Scientist: A tyrosine sits on a strand of this site, with helices nearby. What protein is it in?

Colleague: A ribosomal protein eL8/eL30/eS12/Gadd45 domain-containing protein, possibly just one domain of it. All structures and changes in binding here are computed, and no measurement confirms them.

Scientist: The target reads: MTKDKVLRLIGLAMKAGKVVSGEFSVEKCIKSGKAKLVIVAADASENTKKKFEDKCKFYNVPILIYSTKEDLGIALGKGLRSSMTLTEDGFKNAILKITEE

The starting nanobody, numbered sequentially rather than by an antibody scheme, reads: DVQLQASGGGSVQAGGSLRLSCVASQNIDWANLVGWYRQVPGSQRERVALIIGFVPEYAGSVEGRFTISRDNAKNSIYLQMNNLKPEDSAVYYCRADNEKNYWGQGTQVTVSS

The predicted pose of the binder on its target:
């Protein structure tokens, strides 16, 4: 199912309780400083992408536009998901290391 | 496909400055992650500086001395390197990423005492 090591690691982070998904919940994490890496699906609406990019820029939170709503949803064991955040630096760093290869 | 051309390396004395440039063959606005990495022979490539979305992050060894920037109008990524030290000597590689990783060919930086 998972075609990408990043999506598998997102799934592991979810099992570890280190992922928050859903637009409102992710925004809350960004504002509170709990968001360590925000991921927004590439097929999310342009309004959704801009909103998260603007908020992440303002609050100095790393953000990636990555994957699809379907694939993120599958990785999280949920339906379609346009947005999520990792809430722990360790999982953020592990994801970044995978993207390097 | 996108090709990245790194340049601006050279030889400088310790305390000197260099500015690396990396020009993409086409628009890179799509790249949410851009960066500079470096490698010395016999070692693994190490992260020097990234921009992740809008947030720059630096290796501790270069923080305060190096500044990463990007100019989307010029399809370019830059690394300003100030107060260079001999341990900064390496081949520097630029990177742009959005699910597919693109690397430049590298540019040599040599810092002498």
């Amino acid at each position: 199912m998972t075609k990408d090591k990043v999506l598998r690691l997102i799934g592991l982070a979810m099992k570890a309780g280190k992922v928050v998904s859903g637009e409102f919940s992710v925004e809350k994490c960004i504002k509170s400083g709990k968001a360590k890496l925000v991921i927004v699906a590439a097929d999310a609406s342009e309004n959704t992408k801009k909103k998260f990019e603007d908020k992440c820029k303002f609050y100095n939170v790393p953000i990636l536009i990555y994957s699809t709503k379907e694939d993120l949803g599958i990785a999280l064991g949920k339906g379609l998901r346009s947005s999520m955040t990792l809430t722990e630096d360790g999982f953020k760093n592990a994801i970044l290391k995978i993207t390097e290869e | 496909d996108v090709q990245l051309q790194a340049s601006g390396g050279g030889s400088v004395q310790a305390g000197g400055s260099l500015r690396l440039s990396c020009v993409a063959s086409q628009n890179i606005d799509w790249a949410n992650l851009v960066g500079w990495y470096r490698q010395v022979p016999g070692s693994q490539r190490e992260r020097v500086a990234l921009i992740i979305g809008f947030v720059p992050e630096y290796a501790g060894s270069v923080e305060g001395r190096f500044t990463i920037s990007r100019d989307n109008a010029k399809n370019s990524i830059y690394l300003q390197m100030n107060n260079l030290k001999p341990e900064d000597s390496a081949v520097y590689y630029c990177r742009a990423d959005n699910e597919k990783n693109y690397w430049g060919q590298g540019t040599q930086v040599t810092v002498s005492s």

Each design modifies the best so far, the parent, and replacements always refer to the binder. What about G53I, F54D, R95Y and N101Q? In CDR2, Gly53 pairs backbones with target Ile63, and Phe54 rests against target Glu53, Lys57 and Ile63. In CDR3, Arg95 and Asn101 hydrogen-bond to target Thr99.

Colleague: This design is predicted to bind far worse, with no reliable placement. Both loops change, so no single replacement can be blamed.

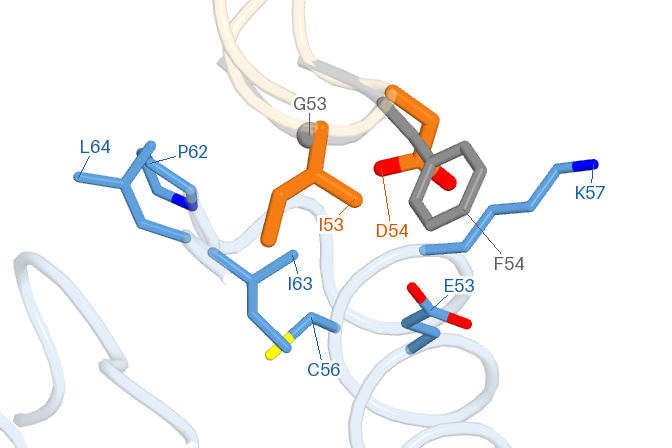
F54D and G53I on the parent's pose near target Glu53, Lys57 and Ile63, with old side chains gray, new ones orange and target residues blue. The close-ups each come from a single predicted structure, whose polar contacts are dashed; some don't hold up in repeat predictions, and the text doesn't count them.

Scientist: And N32R, F54G, V55A and E57H? Besides Phe54's contacts, these involve Asn32's hydrogen bond to the target's Ile65 backbone, Val55's fit against target Asn60, Val61 and Pro62, and Glu57's salt bridge to target Lys92.

Colleague: The modelled interface deteriorates sharply, and the pose is uncertain. Shedding nonpolar surface and a charge pair together is probably costly.

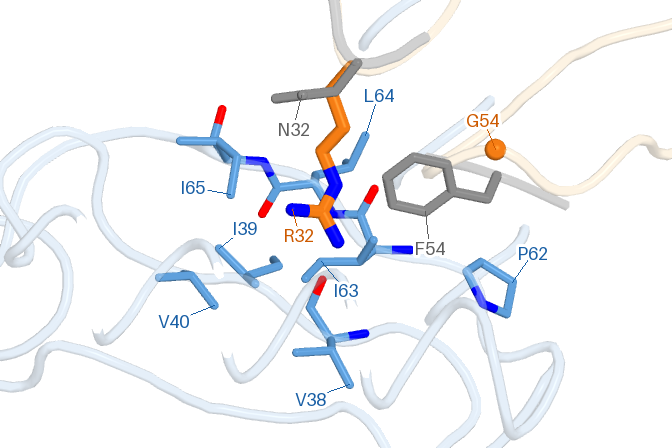
N32R and F54G on the parent's pose near target Ile63, Leu64 and Ile65.

Scientist: Take G53A, V55A, E57F and D97F. The first three alter those CDR2 contacts, while Asp97 in CDR3 only grazes target Thr99.

Colleague: They are expected to reduce affinity greatly. Phe57 meets target Pro62, and Phe97 reaches target Tyr66 and Thr99. But the backbone pairing and Lys92 bridge vanish and CDR2 packing loosens, apparently outweighing the gains.

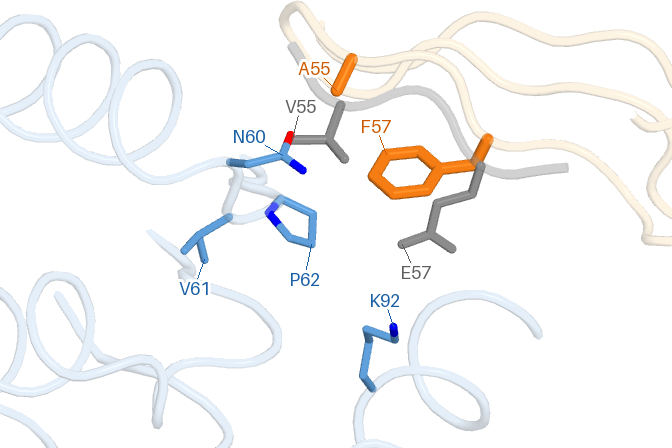
E57F and V55A beside target Asn60, Pro62 and Lys92.

Scientist: What does I52V do alone? Ile52 in CDR2 lies against target Pro62, Leu64 and Leu96.

Colleague: It is predicted to bind worse. Val52 keeps those partners, though binder Glu99 loses target Tyr66 and Ser67. The local contacts don't explain that distant change.

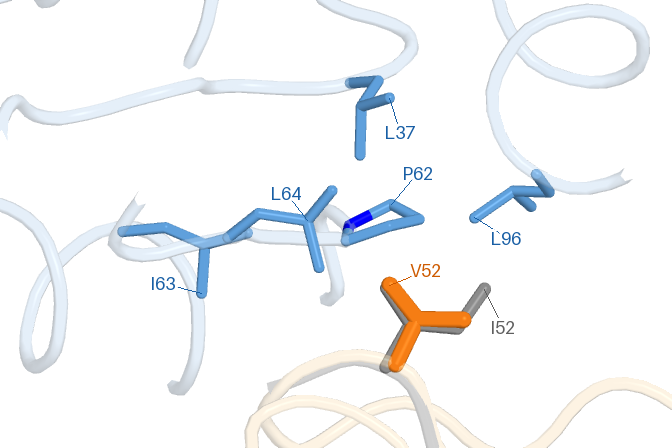
I52V among target Pro62, Leu64 and Leu96.

Scientist: Leu33, at CDR1, touches target Leu64. How does L33P fare?

Colleague: Predicted binding is much worse, with no dependable pose. Proline lacks a backbone NH and restricts the chain, so it may distort this segment.

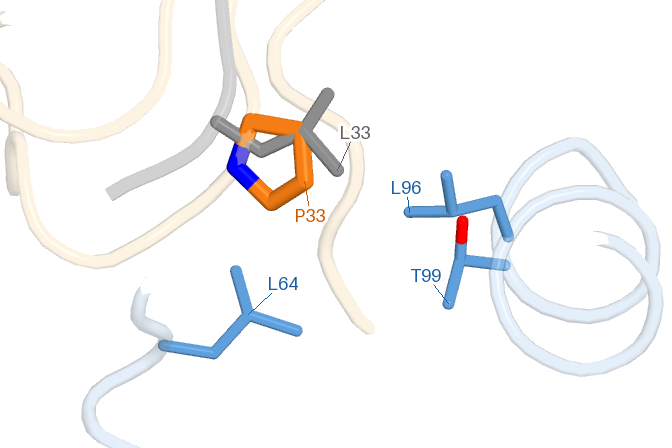
L33P on the parent's pose near target Leu64, Leu96 and Thr99.

Scientist: And V55W, where valine meets the target's Asn60 to Pro62 loop?

Colleague: The modelled interface deteriorates badly, and the binder finds no clear position. Tryptophan is probably too bulky there.

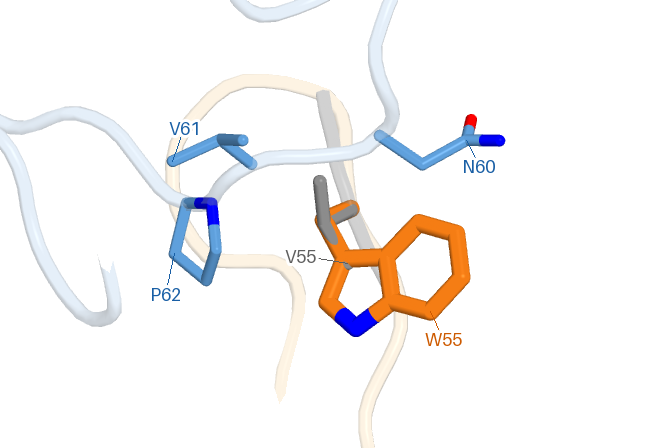
V55W beside target Asn60, Val61 and Pro62.

Scientist: Arg95 hydrogen-bonds to target Thr99 and lies along Glu100. What about R95N?

Colleague: A large loss of affinity is expected, and the pose is unresolved. Asparagine can hydrogen-bond, but likely lacks the reach and positive charge that suit this acidic helix end.

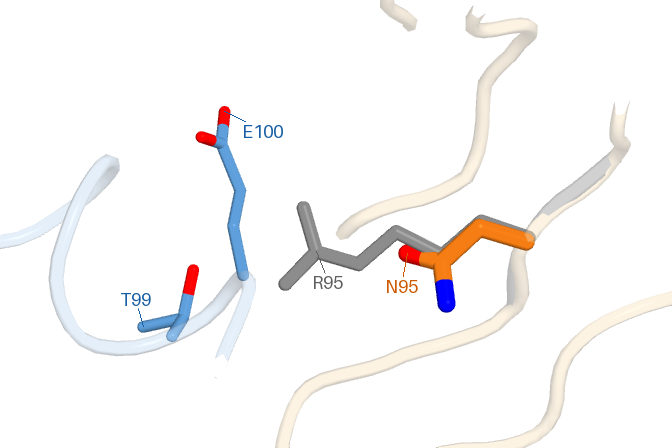
R95N on the parent's pose near target Thr99 and Glu100.

Scientist: Consider I52W, G53A, F54I and N98D. Three alter the CDR2 stretch covering target Pro62 to Leu64, and Asn98 just brushes target Ile65.

Colleague: The design is predicted to bind far worse and has no trustworthy placement. Crowding of the paired backbones is plausible, though no replacement is isolated.

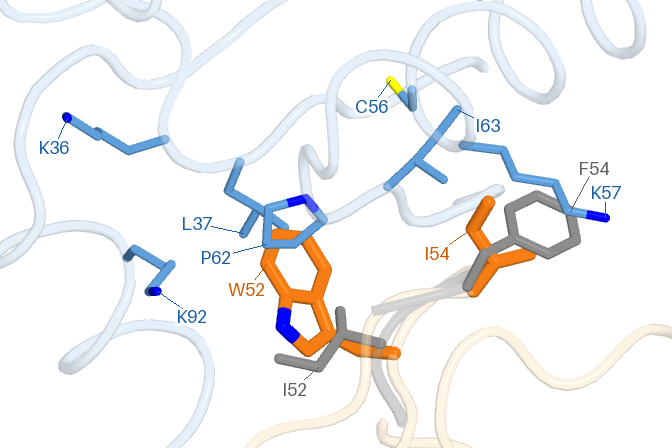
I52W and F54I on the parent's pose near target Lys57, Pro62 and Ile63.

Scientist: What of N32G, G53L, F54L and N98I? All four original residues contact the target's Ile63 to Ile65 strand.

Colleague: These are expected to reduce affinity steeply, and no convincing complex emerges. Leucine may not fit where glycine allows a close approach, but the other replacements could contribute.

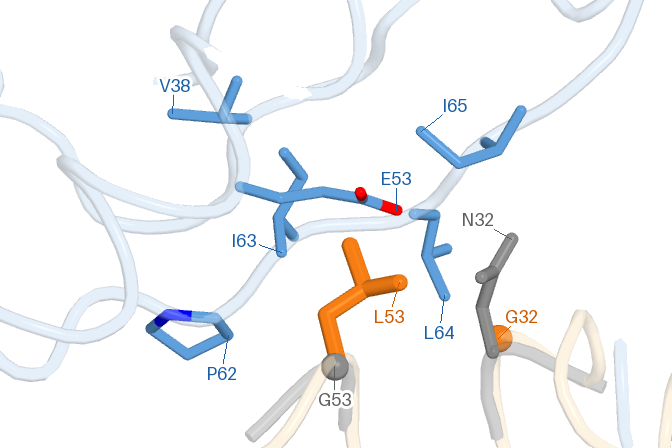
N32G and G53L on the parent's pose near target Ile63, Leu64 and Ile65.

Scientist: Back to Leu33 and its contact with target Leu64. How about L33Y?

Colleague: Binding is predicted to be much worse. Tyr33 keeps Leu64 and adds target Leu96 and Thr99, so its contacts don't explain the result. Perhaps the ring or its hydroxyl fits poorly.

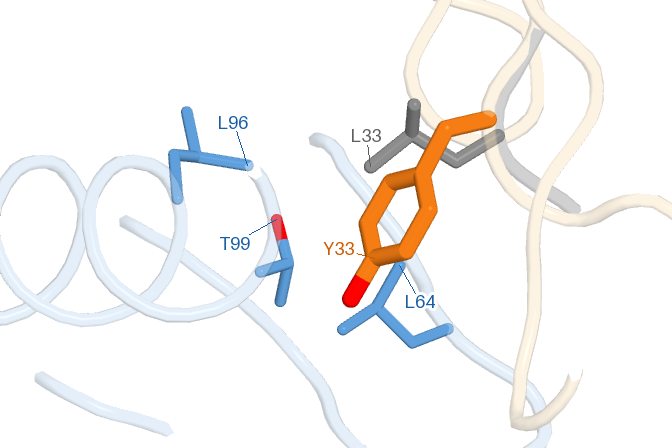
L33Y against target Leu64, Leu96 and Thr99.

Scientist: Next come F54S, R95V, E99T and N101S. Phe54 covers target Ile63, Arg95 and Asn101 hold target Thr99, and binder Glu99 contacts target Tyr66 and Ser67.

Colleague: The modelled interface deteriorates severely, leaving the pose in doubt. Every side chain shrinks, probably giving up reach on both sides of the site.

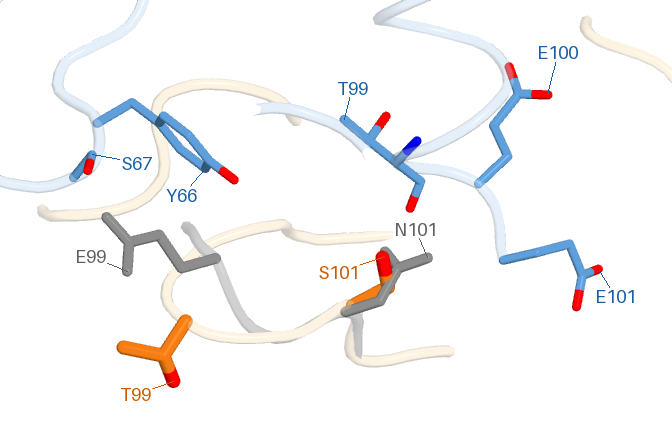
E99T and N101S on the parent's pose near target Tyr66, Ser67 and Thr99.

Scientist: Ala31 in CDR1 has no lasting contact with the target. What does A31R do?

Colleague: It is expected to enhance affinity, and becomes the parent. Arg31 forms a salt bridge with target Glu46 and lies against Ile65, while binder Trp30 gains target Glu53 and Ile65. Binder Asn32 loses its contacts, and Glu99 leaves target Tyr66. The new charge pair and resettled loop seem to more than compensate.

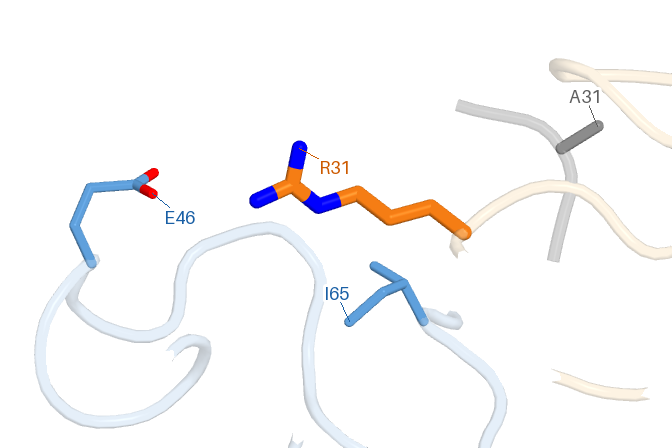
A31R near target Glu46 and Ile65, with the old binder laid onto the new pose.

Scientist: From there, W30D, I52N, F54S and N101Q? Trp30 now hydrogen-bonds to target Glu53 and touches Ile63 and Ile65. Ile52 and Phe54 keep their partners, and Asn101 bonds to the target backbone at Thr99 and Glu100.

Colleague: The design is predicted to bind far worse, without a credible pose. Smaller polar groups probably cover the hydrophobic strand poorly.

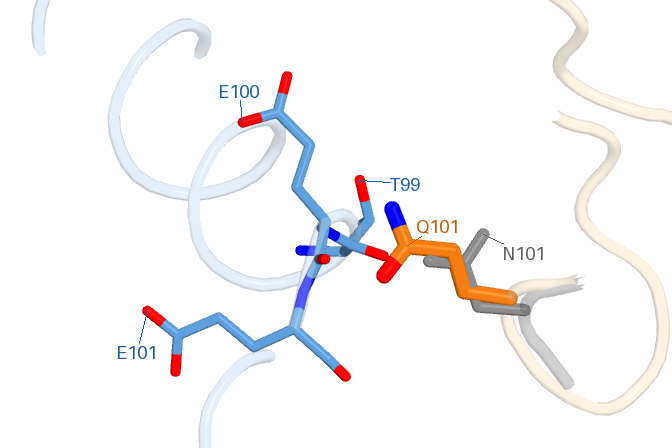
N101Q on the parent's pose near target Thr99, Glu100 and Glu101.

Scientist: And L33I, at the contact with target Leu64?

Colleague: Predicted binding is essentially unchanged, so the parent stays. Ile33 retains Leu64 and adds target Thr99. Unlike proline or tyrosine, it preserves leucine's size and aliphatic character, which may be what matters.

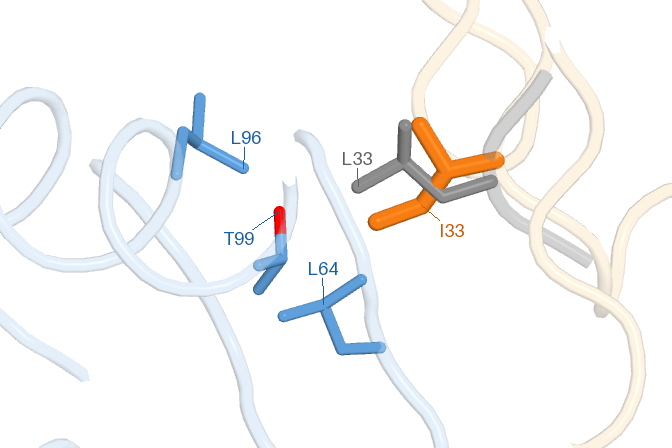
L33I beside target Leu64, Leu96 and Thr99.

Scientist: What about F54V alone, where the ring spans target Glu53, Lys57 and Ile63?

Colleague: That is expected to reduce affinity. Val54 keeps only Lys57, suggesting it is too short to bridge helix and strand.

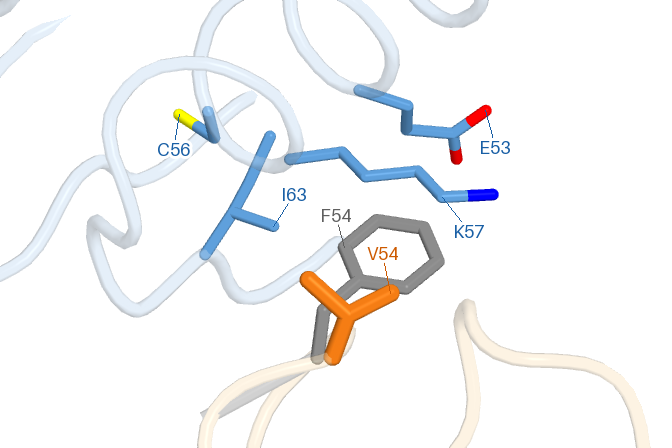
F54V near target Glu53, Lys57 and Ile63.

Scientist: Now W30S, L33I, I52V and D97F. Trp30 contacts target Glu53, Ile63 and Ile65, Leu33 and Ile52 share target Leu64, and Asp97 skims target Thr99.

Colleague: The modelled interface improves, making this the parent. Phe97 settles against target Tyr66 and Thr99. Ser30 hardly reaches target Glu53, but Arg31 now lies along it and Lys49. Ile33 keeps target Leu64, while Val52 holds only Pro62 and Leu96. The new ring and extra room for Arg31 may help, but neither is isolated, and D97F also appeared in a much poorer design.

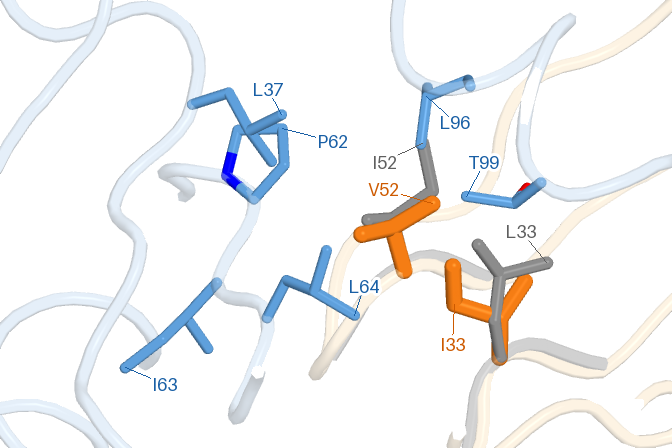
I52V and L33I near target Pro62, Leu64 and Leu96.

Scientist: How about F54E, R95I, F97T and N101R? The phenylalanines cover target Ile63 and Tyr66, and Arg95 and Asn101 bond to target Thr99.

Colleague: A steep fall in affinity is predicted. Glu54 retains only target Lys57, and Ile95 and Thr97 disengage. Binder Tyr37 and Gly53 lose their hydrogen bonds too. Arg101 reaches target Thr99 and Glu100, but apparently cannot make up for so much.

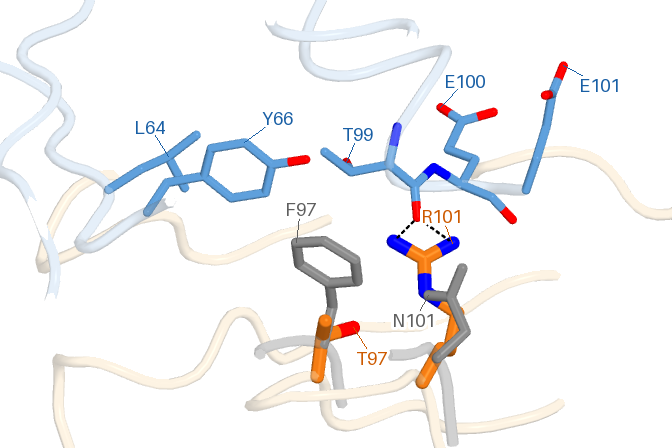
N101R and F97T near target Tyr66, Thr99 and Glu100.

Scientist: And N101R by itself, replacing asparagine's bond to the target's Thr99 backbone?

Colleague: It is predicted to bind worse. Arg101 bonds to the target backbone at Ile98, Thr99 and Glu101, but Arg95 loses a Thr99 hydrogen bond and its contact with Glu100. The arginines may compete for the same helix end.

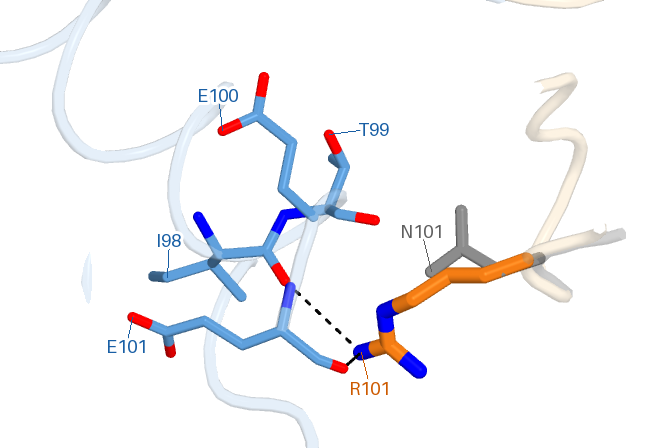
N101R beside target Ile98, Thr99, Glu100 and Glu101.

Scientist: What about V55I, against target Asn60, Val61 and Pro62?

Colleague: The modelled interface holds about level, and the parent stays. Ile55 keeps the same partners, so the spot seems to tolerate slight growth, though not tryptophan.

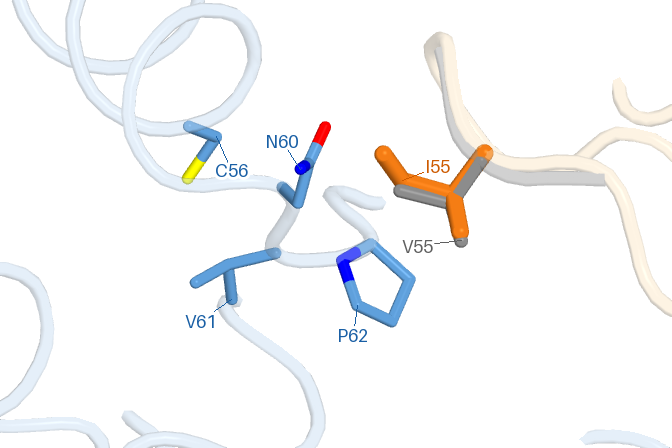
V55I beside target Asn60, Val61 and Pro62.

Scientist: Which design is best overall?

Colleague: The one combining A31R with W30S, L33I, I52V and D97F. It has a confident pose and is predicted to bind far better than the start: DVQLQASGGGSVQAGGSLRLSCVASQNIDSRNIVGWYRQVPGSQRERVALIVGFVPEYAGSVEGRFTISRDNAKNSIYLQMNNLKPEDSAVYYCRAFNEKNYWGQGTQVTVSS

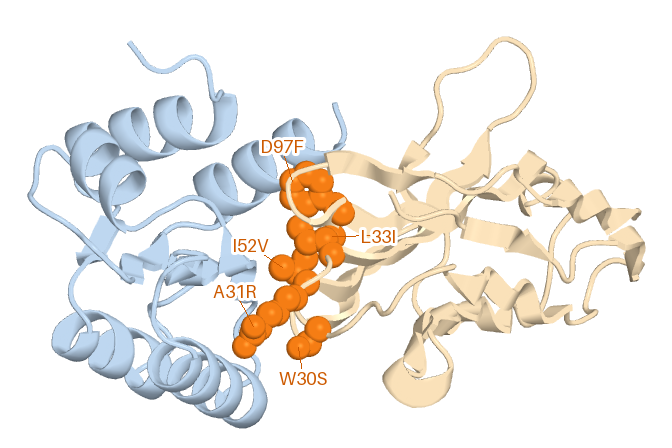
The final complex, target pale blue and binder pale orange, with side chains that differ from the start as orange spheres.

Scientist: So what does this target want?

Colleague: The predictions favor nonpolar cover over its Pro62 to Leu64 stretch and Leu96, with charge pairs around it. In the binder, that means leucine or isoleucine at 33, valine or isoleucine at 55, and an aliphatic residue at 52, where valine succeeds only in combination. Gly53 pairs with the target backbone, and Phe54 spans helix and strand. Phe97 covers target Tyr66, though its own contribution is uncertain.

Around that core, Arg31 pairs with target Glu46 and Glu53 despite nearby Lys49, and binder Glu57 pairs with target Lys92. Framework Tyr37 and Arg47 hold target Glu100, while Arg95 and Asn101 bond to target Thr99.

The predictions argue against proline or tyrosine at 33, tryptophan at 55, shrinking Phe54 or Arg95, and a second arginine at 101. Every design replacing Gly53 also fares poorly, though always alongside other changes. Extra contacts are no guarantee of better predicted binding, especially when they displace existing ones.